Target: Carboxypeptidase regulatory-like domain-containing protein from Flavobacteriaceae.

Target sequence, possibly a single domain: MKYLIVFALILLTQCESDNQVICTEQFVYGLNVIVKDAETAEIITDNISVVARDGNYEEELMNIEGFDAFIGAGERPGDYIIEVSSTAYQMFTSELIQVDADECHVIPQVVDIELIPN

Starting nanobody, numbered sequentially along the chain: QVQLVESGGSLVQPGGSLRLSCAASGRSDDIFEVGWFRQAPGKEREFVAAIIQSAGLTNYADSAKGRFTLSRDNTKNTVYLQMNSLKPDDTAVYYCAADDSPLPTTEPEDFDYWGQGTQVTVSS

Modelled complex:
Amino acid sequence: MKYLIVFALILLTQCESDNQVICTEQFVYGLNVIVKDAETAEIITDNISVVARDGNYEEELMNIEGFDAFIGAGERPGDYIIEVSSTAYQMFTSELIQVDADECHVIPQVVDIELIPN
Amino acid sequence: QVQLVESGGSLVQPGGSLRLSCAASGRSDDIFEVGWFRQAPGKEREFVAAIIQSAGLTNYADSAKGRFTLSRDNTKNTVYLQMNSLKPDDTAVYYCAADDSPLPTTEPEDFDYWGQGTQVTVSS
Repeated sequence: MKYLIVFALILLTQCESDNQVICTEQFVYGLNVIVKDAETAEIITDNISVVARDGNYEEELMNIEGFDAFIGAGERPGDYIIEVSSTAYQMFTSELIQVDADECHVIPQVVDIELIPN
Repeated sequence: QVQLVESGGSLVQPGGSLRLSCAASGRSDDIFEVGWFRQAPGKEREFVAAIIQSAGLTNYADSAKGRFTLSRDNTKNTVYLQMNSLKPDDTAVYYCAADDSPLPTTEPEDFDYWGQGTQVTVSS
């Protein structure tokens, strides 16, 4: 009984604060998707829907006017499939895209997608 | 707080090149977006180019596309604007700006931190 208490106390004192991580407040989007026409290489931002799925989770990626990329999975790790649809292009489905995280932030993924015109 | 210092502004002939630098210090690791703006005399401040720091994604105003390029040093504390094929219309004070809001923007009112500016003059 006394020796078990001493042994437990020794184990608790071996926890070191050197494992503390100080995180930045930088917000990180896990998915950063650039969509191009496969024939012209022109960047496409209009009249397409870019959706990321992680199992039952679904997110339509955001394109801010003036920027070339669709962004999302903000600070959300996961295993994503990206689906791109439009009336002018053949539907595209990506391979699995793994968005990992460290202790502080997701690790951003930059994804290049080429769409084949109809 | 974040401090931004621009450098590299100069007088250059049309068709010439310049590289502007924006050095960030203080809490610069928290910055979401760094942008370059310019203001010619009698005009409003206008967007030139921006970079989203985490992913290294860049965006350019139409007037800059094909001529200007953003890059960063290895520490990401300095953002460069390489300006090629300069024209007299590029004459302005160039400002570096930074924002920590999680939404990309091209609007100058959305940037909380500004440098003092560096003068670029392209003589005809």

All structures and binding outcomes here are computed predictions, with no affinity measurements behind them.

## Variant 1: S54W

With S54W in the binder's CDR2 loop, predicted binding is much weaker than for the starting design, the first reference. The serine rests against target V28, whereas the tryptophan variant cannot be placed reliably on the target. The large indole may not fit, though there are no trustworthy new contacts to confirm this. S54 stays.

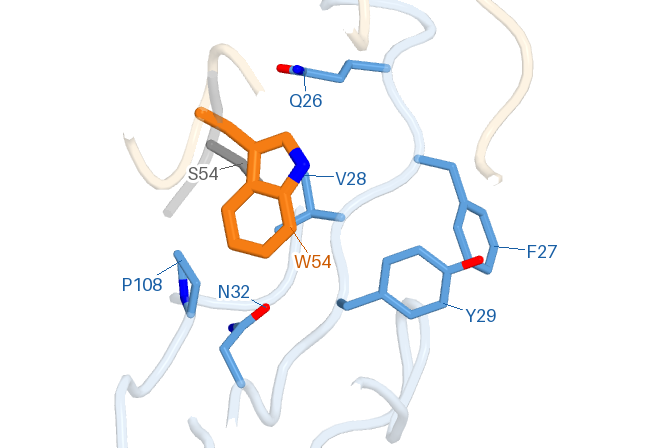
S54W near target Q26, F27, V28 and Y29, with the old side chain in gray, the new one in orange and target residues in blue. Only one of the repeated predictions is pictured each time, with dashes for its possible hydrogen bonds; the text follows the consensus of the predictions, so the two can differ.

## Variant 2: Q53M

The CDR2 replacement Q53M leaves predicted binding about the same. Both glutamine and methionine only graze target Q26, so exchanging an amide for a nonpolar thioether alters little at the interface. The reference is unchanged.

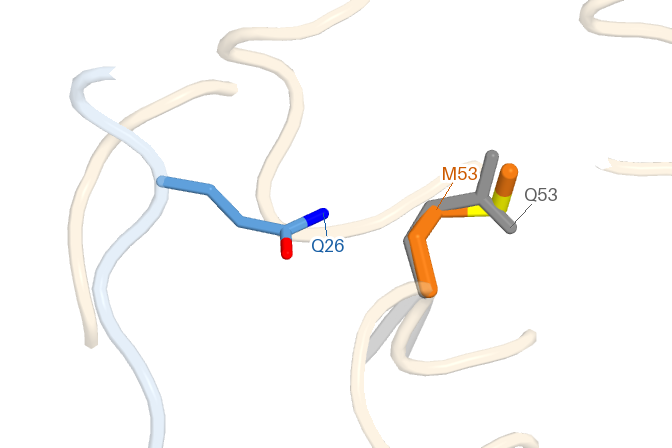
Binder Q53M beside target Q26.

## Variant 3: N59K

Predicted binding holds level with N59K, also in CDR2. The asparagine hydrogen-bonds to the backbone of target G66 and lies against target F67. Lysine touches both but lacks the hydrogen bond, while elsewhere binder R27 gains a salt bridge to target E25. These changes may offset each other, or each may matter little. N59 stays.

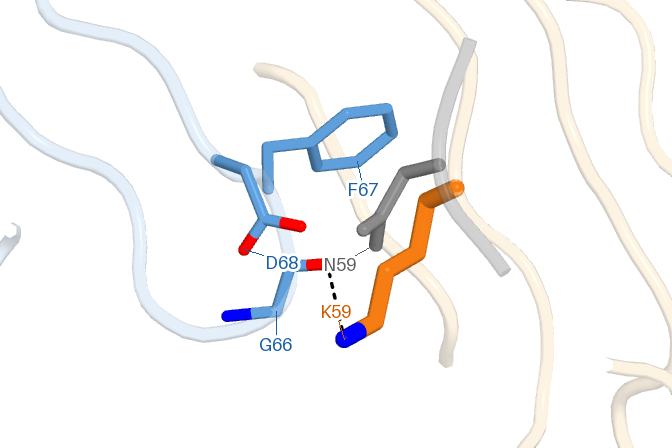
Binder N59K with target G66, F67 and D68.

## Variant 4: D100L

D100L, in CDR3, is predicted to improve binding. Neither side chain makes a lasting contact with the target. Binder R27 gains a salt bridge to target E25, but that also appears with N59K without a net benefit, so the contacts do not fully explain the result. Removing a negative charge may suit this acidic target, or leucine may help the loop settle. This variant becomes the reference.

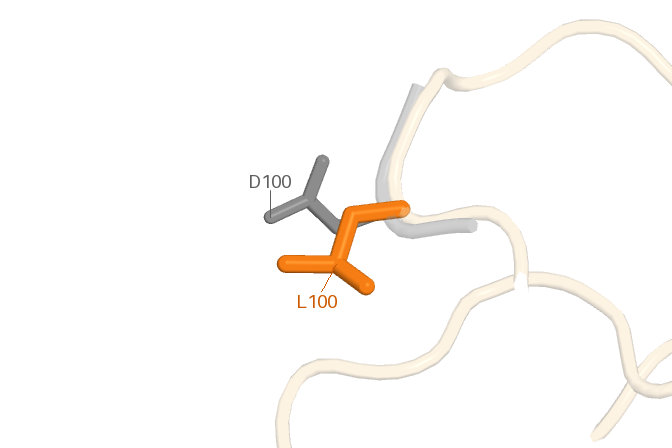
Binder D100L, with no target residue near enough to be drawn.

## Variant 5: D29G

Adding D29G in CDR1 makes no appreciable difference to predicted binding. Aspartate and glycine alike only brush target T24 and Q26, which suggests that this side chain contributes little. The replacement is not carried forward.

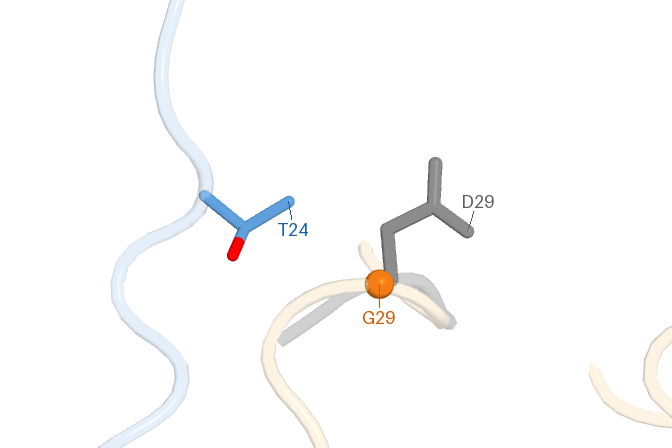
Binder D29G next to target T24.

## Variant 6: S54R

S54R is predicted to impair binding. Arginine keeps the serine's contact with target V28 and extends to target Q26 and P108, while binder D29 settles against target T24. The added contacts bring no net benefit. Together with S54W, this suggests that the site suits a small residue and accommodates bulk only at a cost. The reference keeps S54.

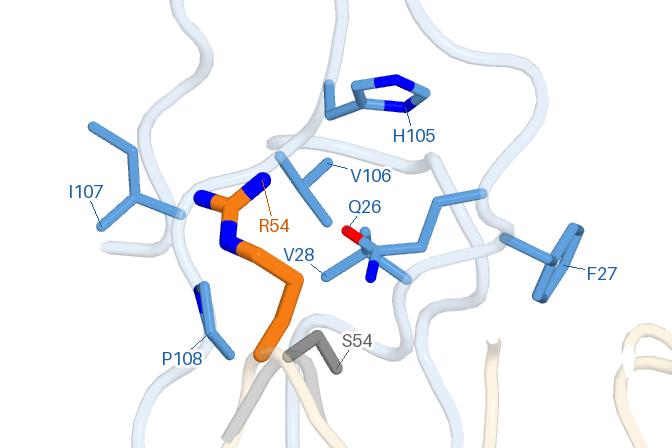
Binder S54R among target Q26, F27, V28 and the stretch from H105 to P108.

## Variant 7: D30Y and A55G

Predicted binding is much weaker when D30Y in CDR1 is combined with A55G in CDR2. Binder D30 hydrogen-bonds to the backbone of target E25, despite their like charges. Tyrosine still touches E25 but loses that bond. Binder A55 lightly contacts target N32, P108 and V110, of which glycine reaches only P108.

Elsewhere, binder R27 loses its salt bridge to target E25, and binder D29 gains a contact with target T24 and a backbone-to-backbone hydrogen bond with target Q26. The lost bonds to E25 are a plausible cause, but this variant cannot separate the effects of the two replacements. Neither is kept.

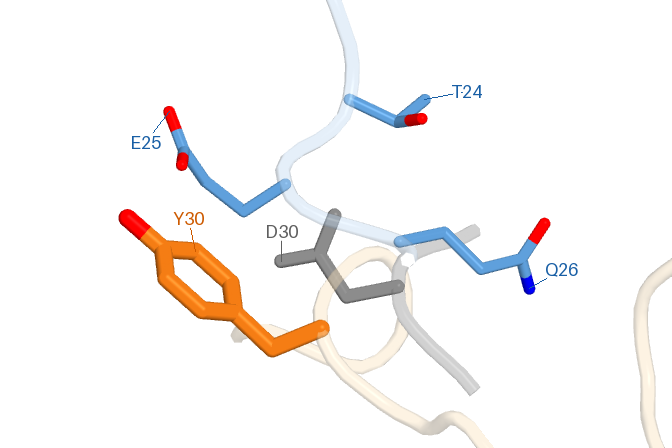
Binder D30Y with target T24, E25 and Q26.

## Variant 8: D30R

On its own, D30R is predicted to impair binding severely. Arginine turns the like-charge pairing with target E25 into a salt bridge, and binder D29 gains contact with target T24. However, the hydrogen bond to the E25 backbone disappears, as it does with tyrosine. A short carboxylate is well suited to accepting a bond from a backbone NH, and this seems to matter more here than complementary charge. D30 stays.

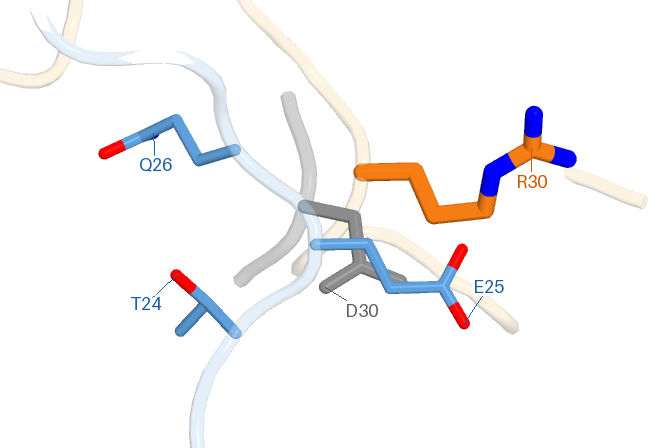
Binder D30R with target T24, E25 and Q26.

## Variant 9: P102R

With P102R in CDR3, predicted binding is essentially unchanged. Like proline, arginine lies against target F27 and forms a backbone hydrogen bond with target Y29. These interactions apparently do not require the proline ring. The reference still carries only D100L.

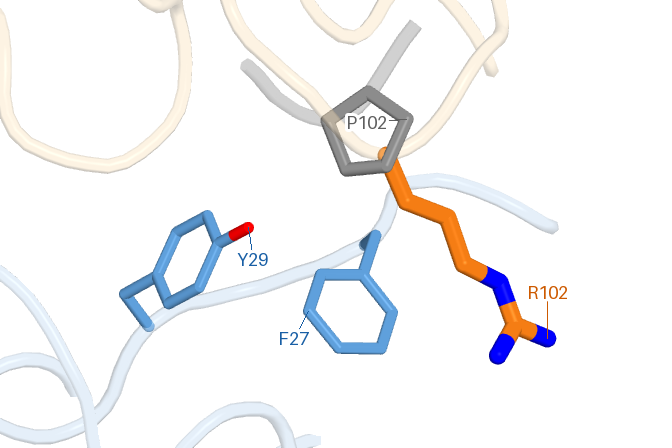
Binder P102R beside target F27 and Y29.

## Variant 10: L57I

Predicted binding is stronger with L57I in CDR2. In the reference, leucine contacts target N32 and A69, and isoleucine adds target F67. Neighbouring binder T58 gains hydrogen bonding to target D68, including a backbone-to-backbone link, and binder N59 bonds to the backbone of target E65. Isoleucine branches closer to the main chain and favors an extended conformation, which may align this segment with the target loop. The new reference carries L57I and D100L.

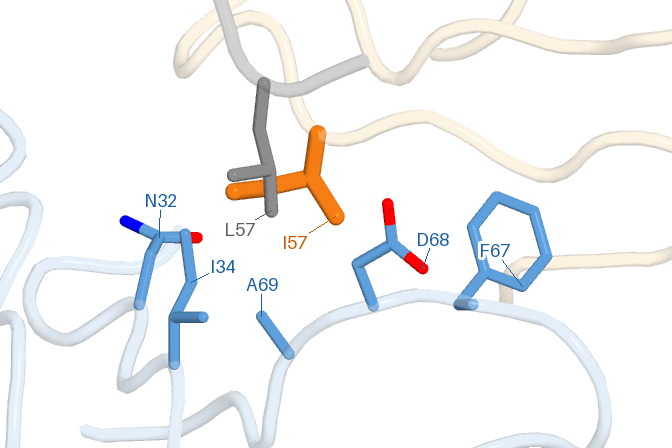
Binder L57I with target N32, I34, F67, D68 and A69.

## Variant 11: Q53M and P102R

Together, Q53M and P102R are predicted to improve binding. Binder M53 skims target Q26 as glutamine does, and binder R102 preserves the contact with target F27 and the backbone hydrogen bond to target Y29. These unchanged contacts do not explain the gain. Each replacement alone is neutral on an earlier reference, so the benefit could depend on their pairing or on the new background. Both enter the reference.

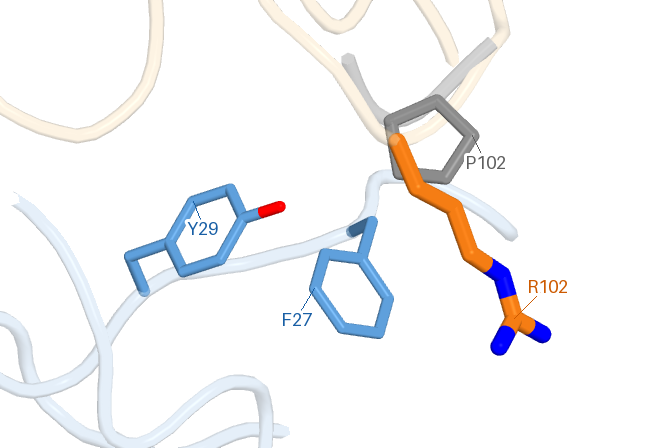
Binder P102R in the paired variant, with target F27 and Y29.

## Variant 12: D29G

On the updated reference, D29G again leaves predicted binding about level. Contact with target T24 and Q26 is marginal with or without the side chain, consistent with a peripheral position. D29 stays.

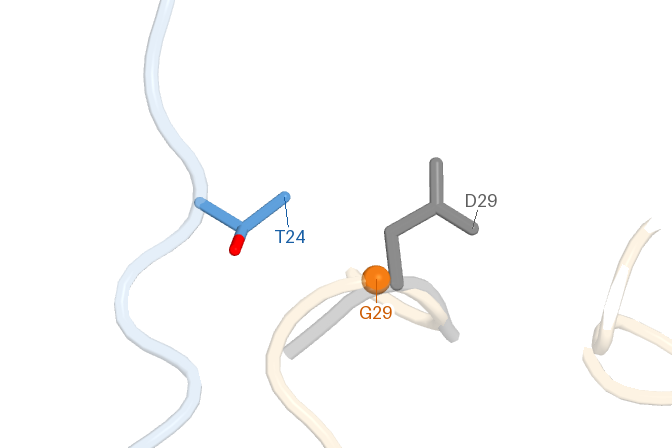
Binder D29G beside target T24.

## Variant 13: P104N

The CDR3 replacement P104N makes predicted binding much weaker. Proline sits against a hydrophobic patch formed by target I64, F67 and I71, while the asparagine variant yields no dependable bound arrangement. A polar amide probably matches this patch poorly, and losing the proline ring may also loosen the loop. The replacement is dropped.

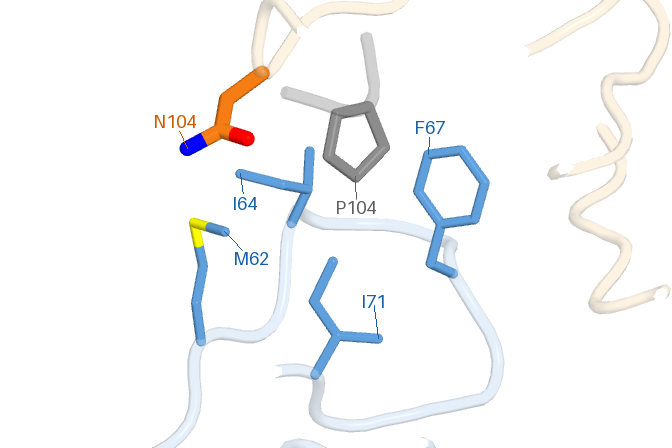
The P104N variant laid onto the earlier design's pose, with target M62, I64, F67 and I71.

## Variant 14: P104Y

P104Y is predicted to impair binding greatly. Tyrosine retains the contacts with target I64, F67 and I71 and adds a hydrogen bond to target N32, while binder N59 bonds to the backbone of target G66. However, binder F32 loses contact with target F27, binder L103 leaves target M62, and binder T58 loses its backbone bond to target D68.

Such scattered losses suggest that the larger ring shifts the binder. With P104N, this points to a need for proline's compact, rigid shape. P104 stays.

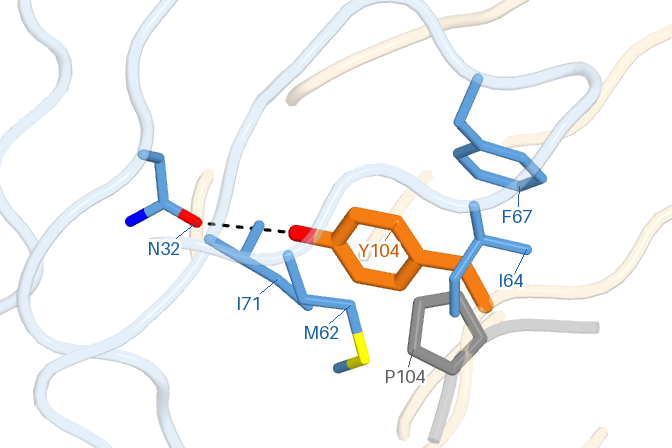
Binder P104Y with target N32, M62, I64, F67 and I71.

## Variant 15: E107K

Predicted binding is comparable to the reference with E107K in CDR3. Glutamate has no persistent target contact, and lysine only just reaches target E65. Binder A50 gains contact with target F67, and binder I57 with target I34 and F67, without a net benefit. The reversed charge is probably too peripheral to matter, and it is not kept.

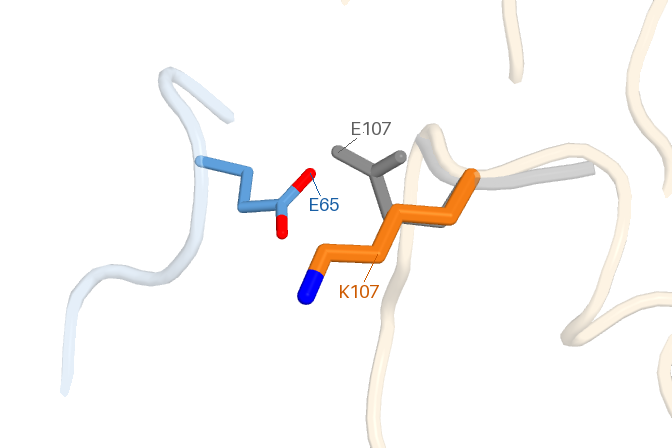
Binder E107K near target E65.

## Final design

The best design is variant 11, which carries Q53M, L57I, D100L and P102R. Its predicted binding is much stronger than that of the starting nanobody, and its interface is modelled with confidence.

Final sequence: QVQLVESGGSLVQPGGSLRLSCAASGRSDDIFEVGWFRQAPGKEREFVAAIIMSAGITNYADSAKGRFTLSRDNTKNTVYLQMNSLKPDDTAVYYCAADLSRLPTTEPEDFDYWGQGTQVTVSS

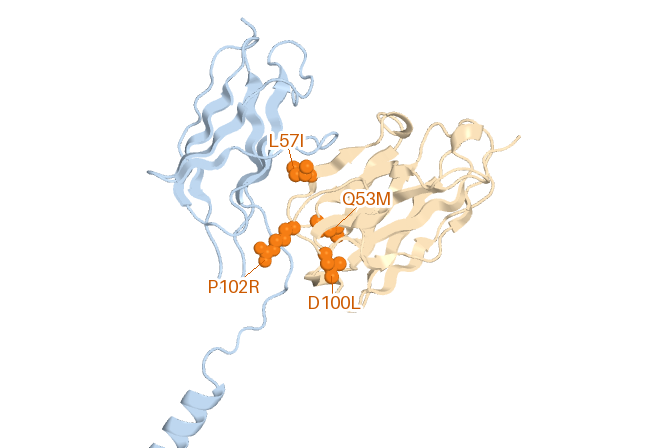
The final complex, with the target in pale blue, the binder in pale orange and side chains that differ from the start as orange spheres.

## What this target wants from a binder

The predictions favor compact nonpolar side chains around target I64, F67, A69 and I71. Binder P104 covers the hydrophobic patch, supported by binder I52 on target F67 and binder L103 on target M62. Isoleucine is preferred to leucine at binder position 57, where it accompanies backbone pairing between binder T58 and target D68.

Along the target loop from E25 to Y29, the predictions favor backbone hydrogen bonds and a close fit. Binder D30, I31 and R102 supply those bonds, binder F32 lies against target F27 and Y29, and binder R27 forms a salt bridge with target E25. Of the residues tried, aspartate does best at binder position 30 and the small serine at 54. Binder L100 and the M53/R102 pair are also favored, for reasons the contacts leave open.

The predictions argue against bulky residues at binder position 54, polar or large substitutes for P104, and giving up the hydrogen bond from D30 to the target backbone in exchange for a salt bridge.